Shaping a minibinder against a DUF4376 protein

The binder covers a mostly helical surface of a DUF4376 domain-containing protein from Pseudomonadaceae, where leucines lie among polar and charged side chains.

Target: MYATWNETDQRWAFGIKGPGYVEITVNTHSALFAAQASGKGIARGDDGYPCIGEAVKLSINEHHALRTLQINQQCEAAVTGGFWSTALGRSYEYSSQMDDQLNLTGVILAGLDSLYACRDEQGLKEFRPHTAQEIRQVGDDFTAFKLQLLQKANRLKQLLDQALVAGDRAALESVTWEVEP

Starting binder, 66 residues: SAEEIEKLNFDVEGMSKKELKRLIKRLLRLLEDASEEDKPVLERKAVEVLKYMQSKGYSYGSDFFQ

Predicted complex (target, then binder):
């Protein structure tokens, strides 16, 4: 197996006899390709032979796509992580997993007084009496909570888009869910 | 660790859409807590999975790589 270094492209060409080629074993070639498949680069060693190099840096477009997905996933985790409401006159925590959101919507639509589960500040979960109006208030509090998180995610994604357009990798890397501008 | 991450040798070929979605979610979760040393390997693996899903016509959400 032959390997030729291309000075212009700063990369190896395999299988052809180019100017200044070196010969490598099939086993060496397989190891280099396996490393490349796992995200490593193929560098030029001090002996002039191809070797396993550093992890290949993502393009700015690839990085932007990953960051966008990370923000979306973090937003989903926050939306489904529970929320607080004072609908009962004091703070209680309500579960907000997808099935909890469906249940809350169903109880609101029923328009009846209901026992509804919530947790006090000590984490004690009980089914507590709610009027139809109090259940609706819990729903409004969830809607406001979710809207704030969606707006945060949108603002952070706009910062990612601005960094991409500017070609500013450092700006793109500085956008995190935890750091709100 | 970088060593443990590089030992995440998995073959995406033959994985179902559901398995691939689960895998990408796991990789994104690992990236949240990854050291600066581990991030490039995890990012490359995540992009590899996403590009494979796109090549099979699978969408993961409505928006990535489109």
């Amino acid at each position: 197996m032959y390997a030729t270094w291309n000075e212009t492209d700063q990369r190896w060409a395999f299988g052809i006899k180019g100017p200044g080629y070196v010969e490598i074993t099939v086993n060496t070639h397989s190891a280099l390709f396996a490393a490349q498949a796992s995200g490593k680069g193929i560098a030029r060693g001090d002996d002039g032979y191809p070797c396993i190099g550093e992890a290949v840096k993502l393009s700015i477009n690839e990085h932007h796509a990953l960051r966008t997905l990370q923000i979306n996933q973090q937003c989903e985790a926050a939306v489904t992580g529970g929320f607080w409401s004072t609908a009962l006159g004091r703070s209680y925590e309500y579960s907000s997993q997808m099935d909890d959101q469906l249940n809350l919507t169903g109880v609101i639509l029923a328009g009846l007084d209901s026992l509804y589960a919530c947790r006090d500040e000590q984490g004690l979960k009980e089914f507590r009496p709610h009027t139809a109006q109090e259940i609706r208030q819990v729903g409004d509090d969830f809607t406001a909570f979710k809207l704030q998180l969606l707006q945060k995610a949108n603002r952070l994604k706009q910062l990612l888009d601005q960094a991409l357009v500017a070609g500013d990798r450092a700006a793109l890397e500085s956008v995190t869910w935890e750091v709100e501008p | 660790s970088a060593e443990e991450i590089e030992k995440l040798n998995f073959d995406v070929e033959g994985m179902s859409k559901k398995e691939l979605k689960r895998l990408i979610k796991r990789l994104l979760r690992l990236l949240e807590d990854a050291s600066e040393e581990d991030k490039p390997v995890l990012e490359r693996k995540a992009v590899e999975v996403l590009k494979y899903m796109q090549s099979k016509g699978y969408s993961y959400g409505s928006d990535f790589f489109q």

Nothing here is measured in a lab: the structures are computed, and each effect is judged by how a prediction model rates the interface. Each design is compared with the parent, the best design so far, and only an improvement is carried forward. Residues belong to the binder unless marked as the target's.

What does E43->D + L50->E do? Both sit in helix 3, with E43 against target L58 and L66, and L50 against target L69.

Result: The pair is predicted to weaken binding sharply, and no reliable pose emerges. Shortening one side chain and charging the other probably spoils the packing over these leucines.

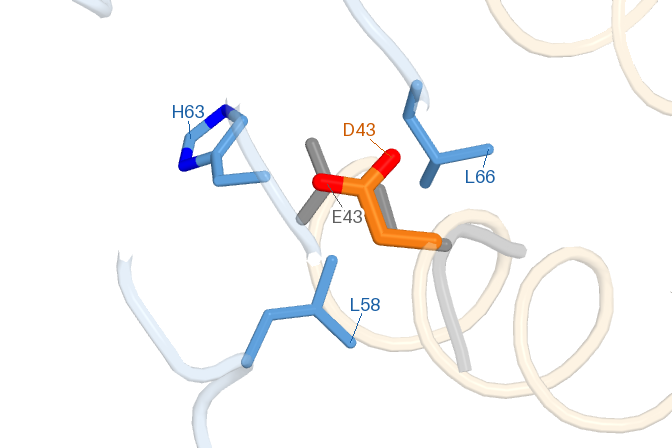
E43->D laid onto the parent's pose near target L58, H63 and L66, with the old side chain gray, the new orange and target residues blue. The close-ups each come from a single predicted structure, whose polar contacts are dashed; the discussion ignores those that don't recur across predictions.

How does L28->P + E43->N + Y60->A fare? L28, in helix 2, rests on target L69 and Q73. E43 covers target L58 and L66, and loop residue Y60 meets target L69.

Result: This design is far inferior by the score, and its placement is uncertain. Proline may disrupt the helix, and all three mutations remove packing surface.

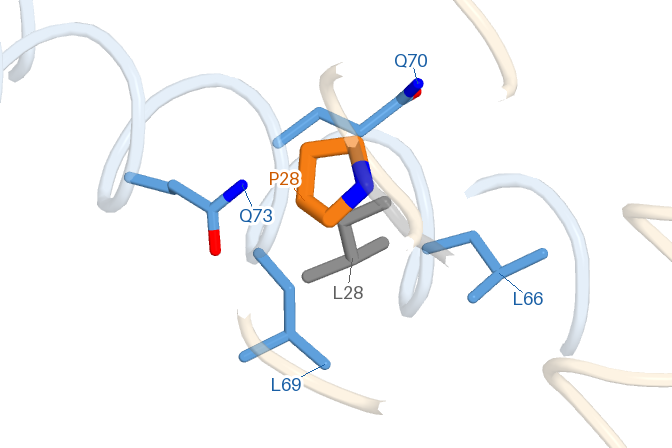
L28->P laid onto the parent's pose near target L66, L69, Q70 and Q73.

What about E48->V + Y60->L? E48, in helix 3, grazes target A37, while Y60 lies on target L69.

Result: Predicted to bind better, this becomes the parent. V48 has no lasting contact and L60 only brushes target L69 and N72, but V41 gains target K40 and L50 gains target A65. The binder may settle differently, through either mutation.

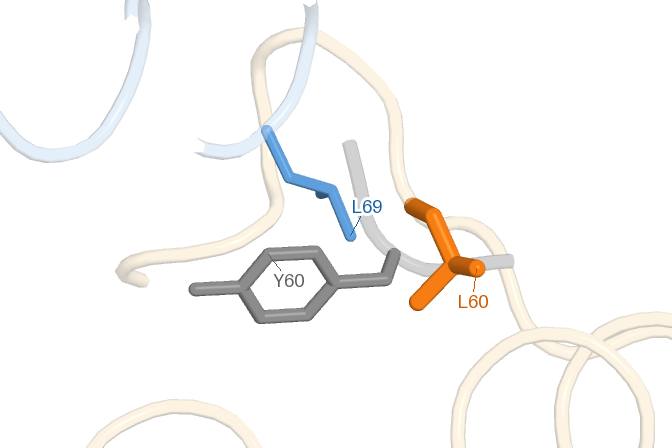
Y60->L near target L69, with the old binder laid onto the new pose.

Next, what follows from P40->V + R44->Q in helix 3? P40 skims target A55, and R44 lies on target G39 and forms a salt bridge with target E62.

Result: The design is predicted to bind more weakly. Q44 keeps target G39 but loses the bridge, a plausible cause, although V40 and V41 also lose touch with the target.

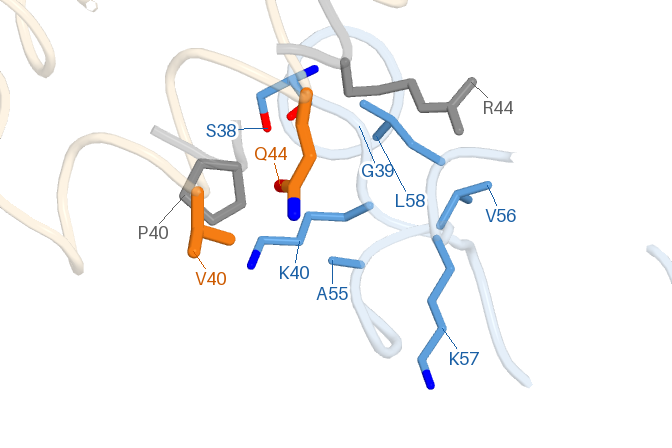
R44->Q and P40->V near target S38, G39, K40, A55 and L58.

Does S62->P matter? This loop serine has no persistent target contact.

Result: The mutation is predicted to strengthen binding and is kept. P62 lightly touches target N72 and K157, L28 gains target Q70, and F64 leaves target L69. With so little direct contact, proline may help by restricting the loop's shape.

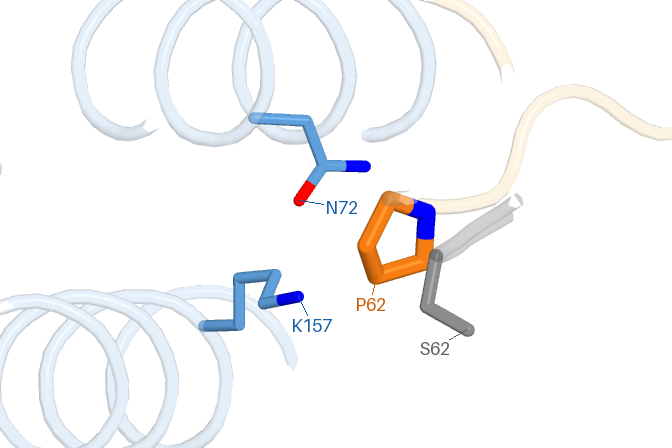
S62->P near target N72 and K157.

What comes of I5->L + A46->V + L50->I? I5, in helix 1, is off the interface. In helix 3, A46 grazes target L66 and L50 covers target A65 and L69.

Result: Predicted binding is about unchanged. I50 keeps leucine's partners, V46 presses on target L66 and F64 regains target L69, while L28 loses target Q70. These shifts may offset one another.

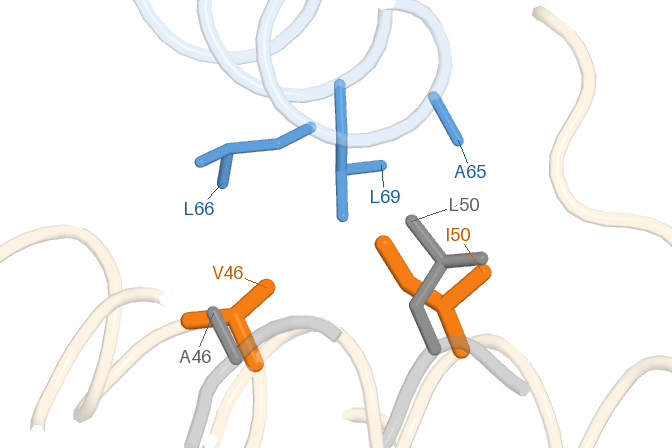
L50->I and A46->V near target A65, L66 and L69.

And L50->I alone, where leucine covers target A65 and L69?

Result: The score rates it level with the parent. I50 also reaches target L66, but the two equally sized hydrophobic side chains appear interchangeable here.

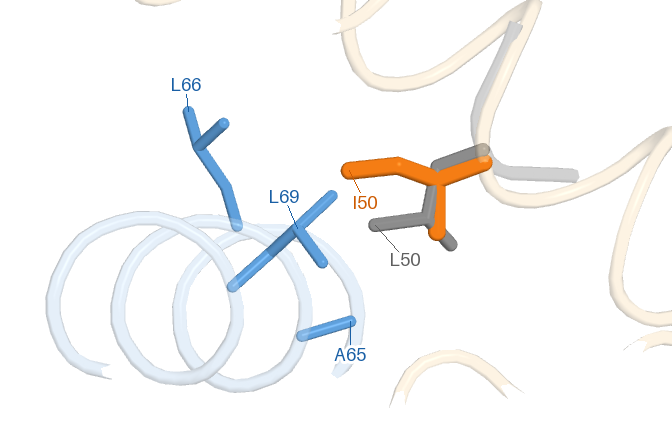
L50->I near target A65, L66 and L69.

How about V41->T + G61->D? V41, in helix 3, leans on target K40, and loop residue G61 brushes target N72.

Result: The pair is predicted to bind worse. Neither new residue holds a contact, and R44 loses its hydrogen bond to the target K57 backbone. Added polarity without a partner may be the cost.

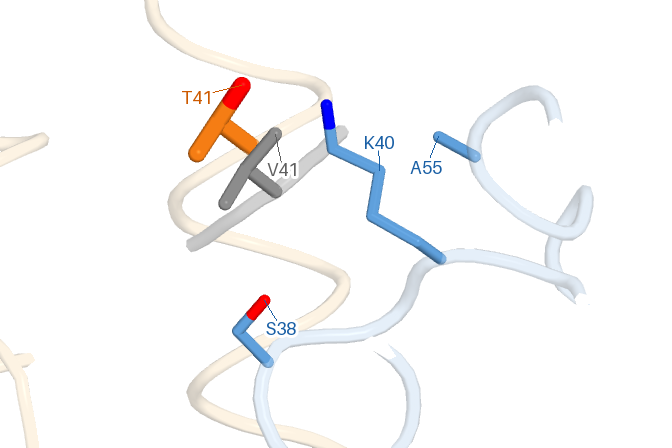
V41->T near target S38, K40 and A55.

What happens with V41->W + L50->Y + Q66->Y? V41 meets target K40, L50 covers target A65 and L69, and the terminal Q66 skims target E76.

Result: By the score, this design is inferior. Yet W41 and Y50 keep the old partners, and Y66 packs against target C75, L150 and K157, hydrogen bonding to the last. Only L28's contact with target Q70 goes, so the contacts leave the decline largely unexplained.

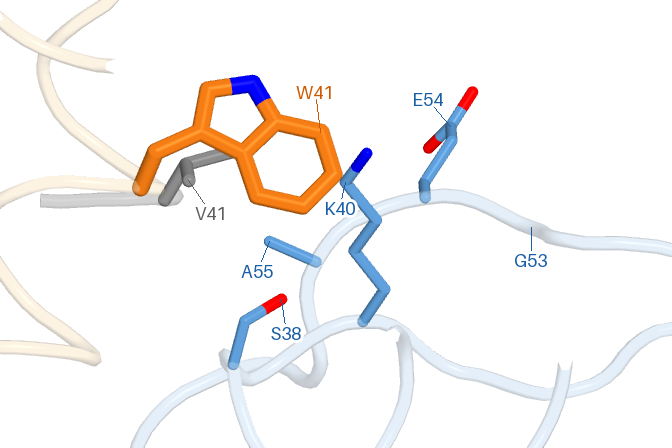
V41->W near target S38, K40, G53, E54 and A55.

Where does L50->I + F64->L lead? L50 sits on target A65 and L69, while loop residue F64 now lacks a stable contact.

Result: The design is predicted to bind more tightly and becomes the parent. I50 adds target L66, both L64 and L60 pack against target L69, and P62 settles on target N72. Since L50->I alone was neutral on the same parent, F64->L probably makes the difference, perhaps by letting the loop fit closer.

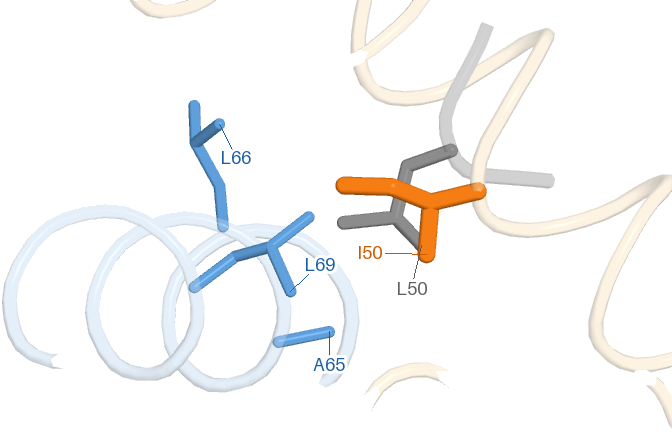
L50->I near target A65, L66 and L69.

What does V12->P change, in a loop that does not engage the target?

Result: Predicted binding stays about the same. P12 remains off the interface, and R44 loses its hydrogen bond to the target K57 backbone, suggesting that bond is dispensable.

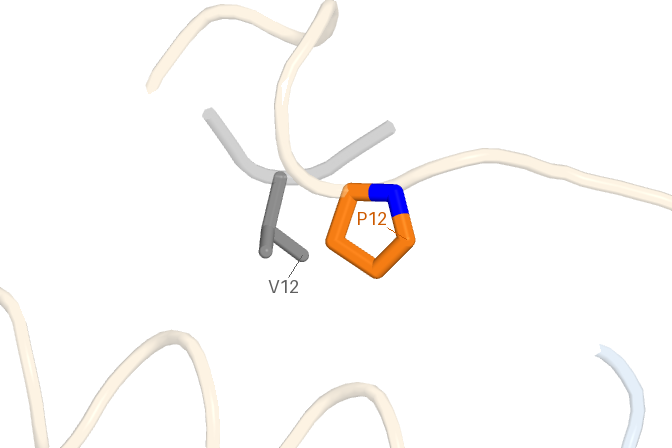
V12->P, with no target residue close enough to draw.

How does E43->Q + L60->F + F65->L turn out? E43 covers target L58 and L66, L60 meets target L69, and loop residue F65 spans target L69, N72, Q73 and E76.

Result: The design is predicted to bind far more weakly, despite a new salt bridge from K25 to target E76. Q43 and F60 retain the old partners, whereas L65 only grazes target N72 and L150. Losing the broad aromatic ring is the likeliest cause, though it is not tested alone.

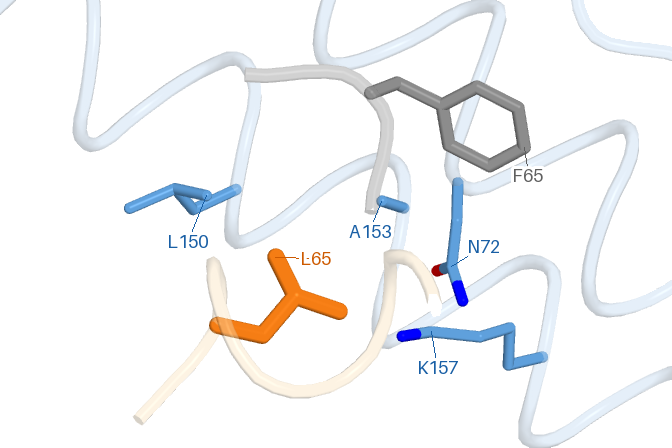
F65->L near target N72, L150, A153 and K157, with the old binder laid onto the new pose.

What of I50->F + P62->R + Q66->N? I50 covers target A65, L66 and L69, P62 rests on target N72, and Q66 skims target E76.

Result: These mutations are predicted to weaken binding. F50 and N66 keep the old contacts. R62 packs on target N72, C75 and L150 and forms a salt bridge with target E76, but lies near the positive target K146. Repulsion, a looser loop or bulk at position 50 could each contribute.

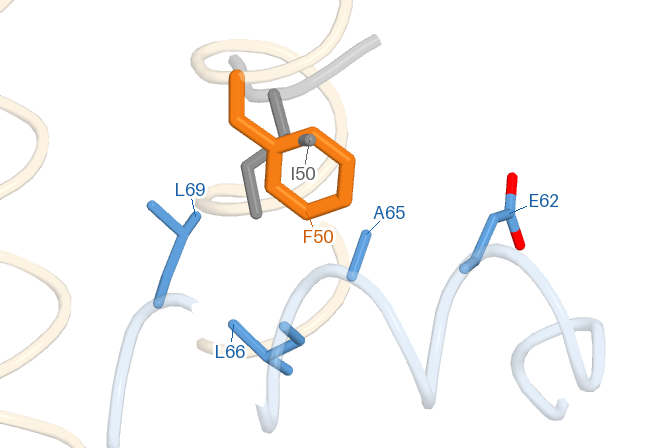
I50->F near target E62, A65, L66 and L69.

What is the effect of K21->R + M53->A + G61->N? K21, in helix 2, and M53, in helix 3, hold no target contact, while G61 brushes target N72.

Result: Superior by the score, this is the new parent. R21 and A53 stay off the target, but N61 hydrogen bonds to target N72. P62 and the D63 backbone gain target E76, L64 reaches target C75, and F65 leaves target L69, Q73 and E76. The asparagine amide may anchor a rearranged loop, though the other mutations could share the credit.

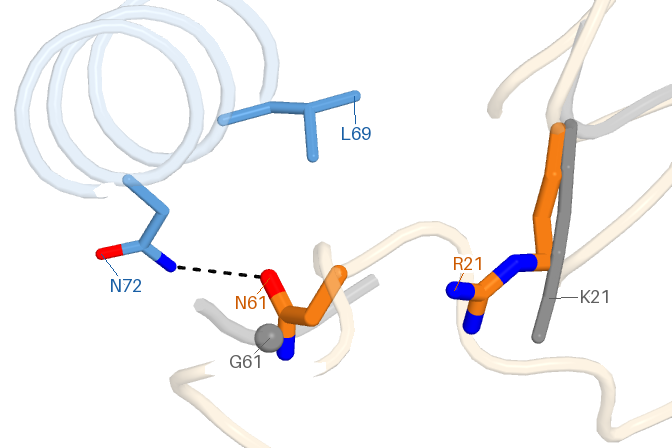
G61->N and K21->R, with target L69 and N72 drawn and the old binder laid onto the new pose.

Does D63->L make a difference? This loop residue hydrogen bonds to target E76 through the backbone.

Result: The score finds little to separate it from the parent. L63 only grazes target E76, so that bond seems to matter little by itself.

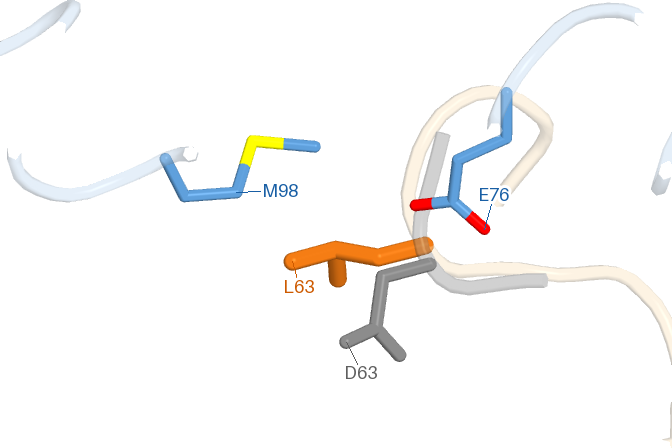
D63->L near target E76 and M98.

What about N9->E, at a loop position with no lasting target contact?

Result: Binding is predicted to be much the same. E9 stays clear of the target, which probably explains why, while P40 gains target A55 and I24 loses target L69.

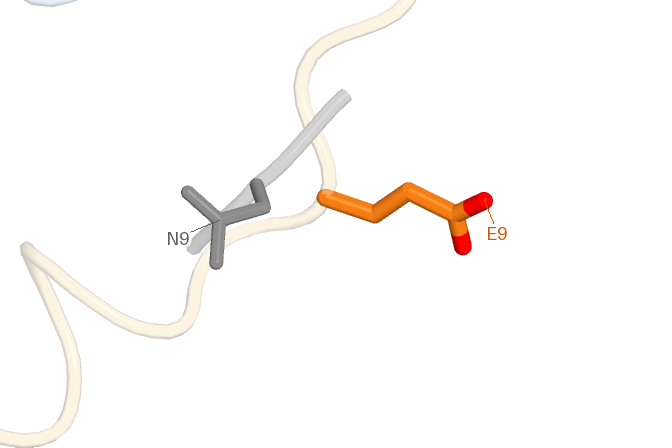
N9->E, with the old binder laid onto the new pose and no target residue close enough to draw.

The best design carries K21->R + E48->V + L50->I + M53->A + Y60->L + G61->N + S62->P + F64->L. It is predicted to bind far better than the start, with a confidently modelled interface.

Final binder: SAEEIEKLNFDVEGMSKKELRRLIKRLLRLLEDASEEDKPVLERKAVVVIKYAQSKGYSLNPDLFQ

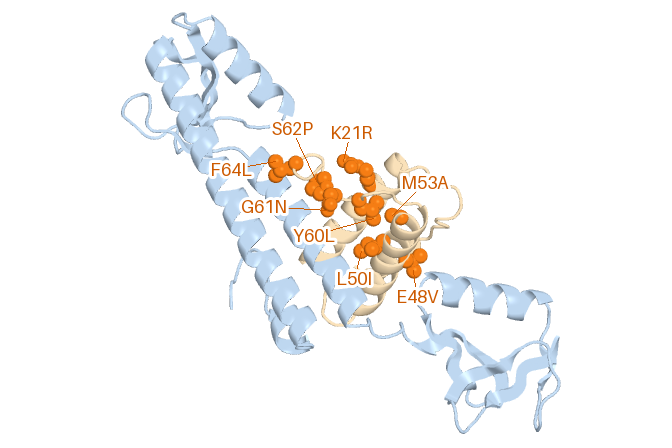
The final complex, with the target pale blue, the binder pale orange and mutated side chains as orange spheres.

The predictions favor hydrophobic cover for target L69, supplied by I24, L28, L60 and leucine or isoleucine at position 50. Beside it, E43 and V47 pack on target L58, and the positive R44 and K51 pair with target E62. In the terminal loop, they favor proline at 62, an N61 amide facing target N72, and L64 and aromatic F65 against target C75 and L150.

Designs fare worse with replacements at 43, charge or rings at 50, helical proline at 28, a neutral 44 or a smaller 65, although each of these comes with other mutations. Extra contacts alone do not ensure better predicted binding.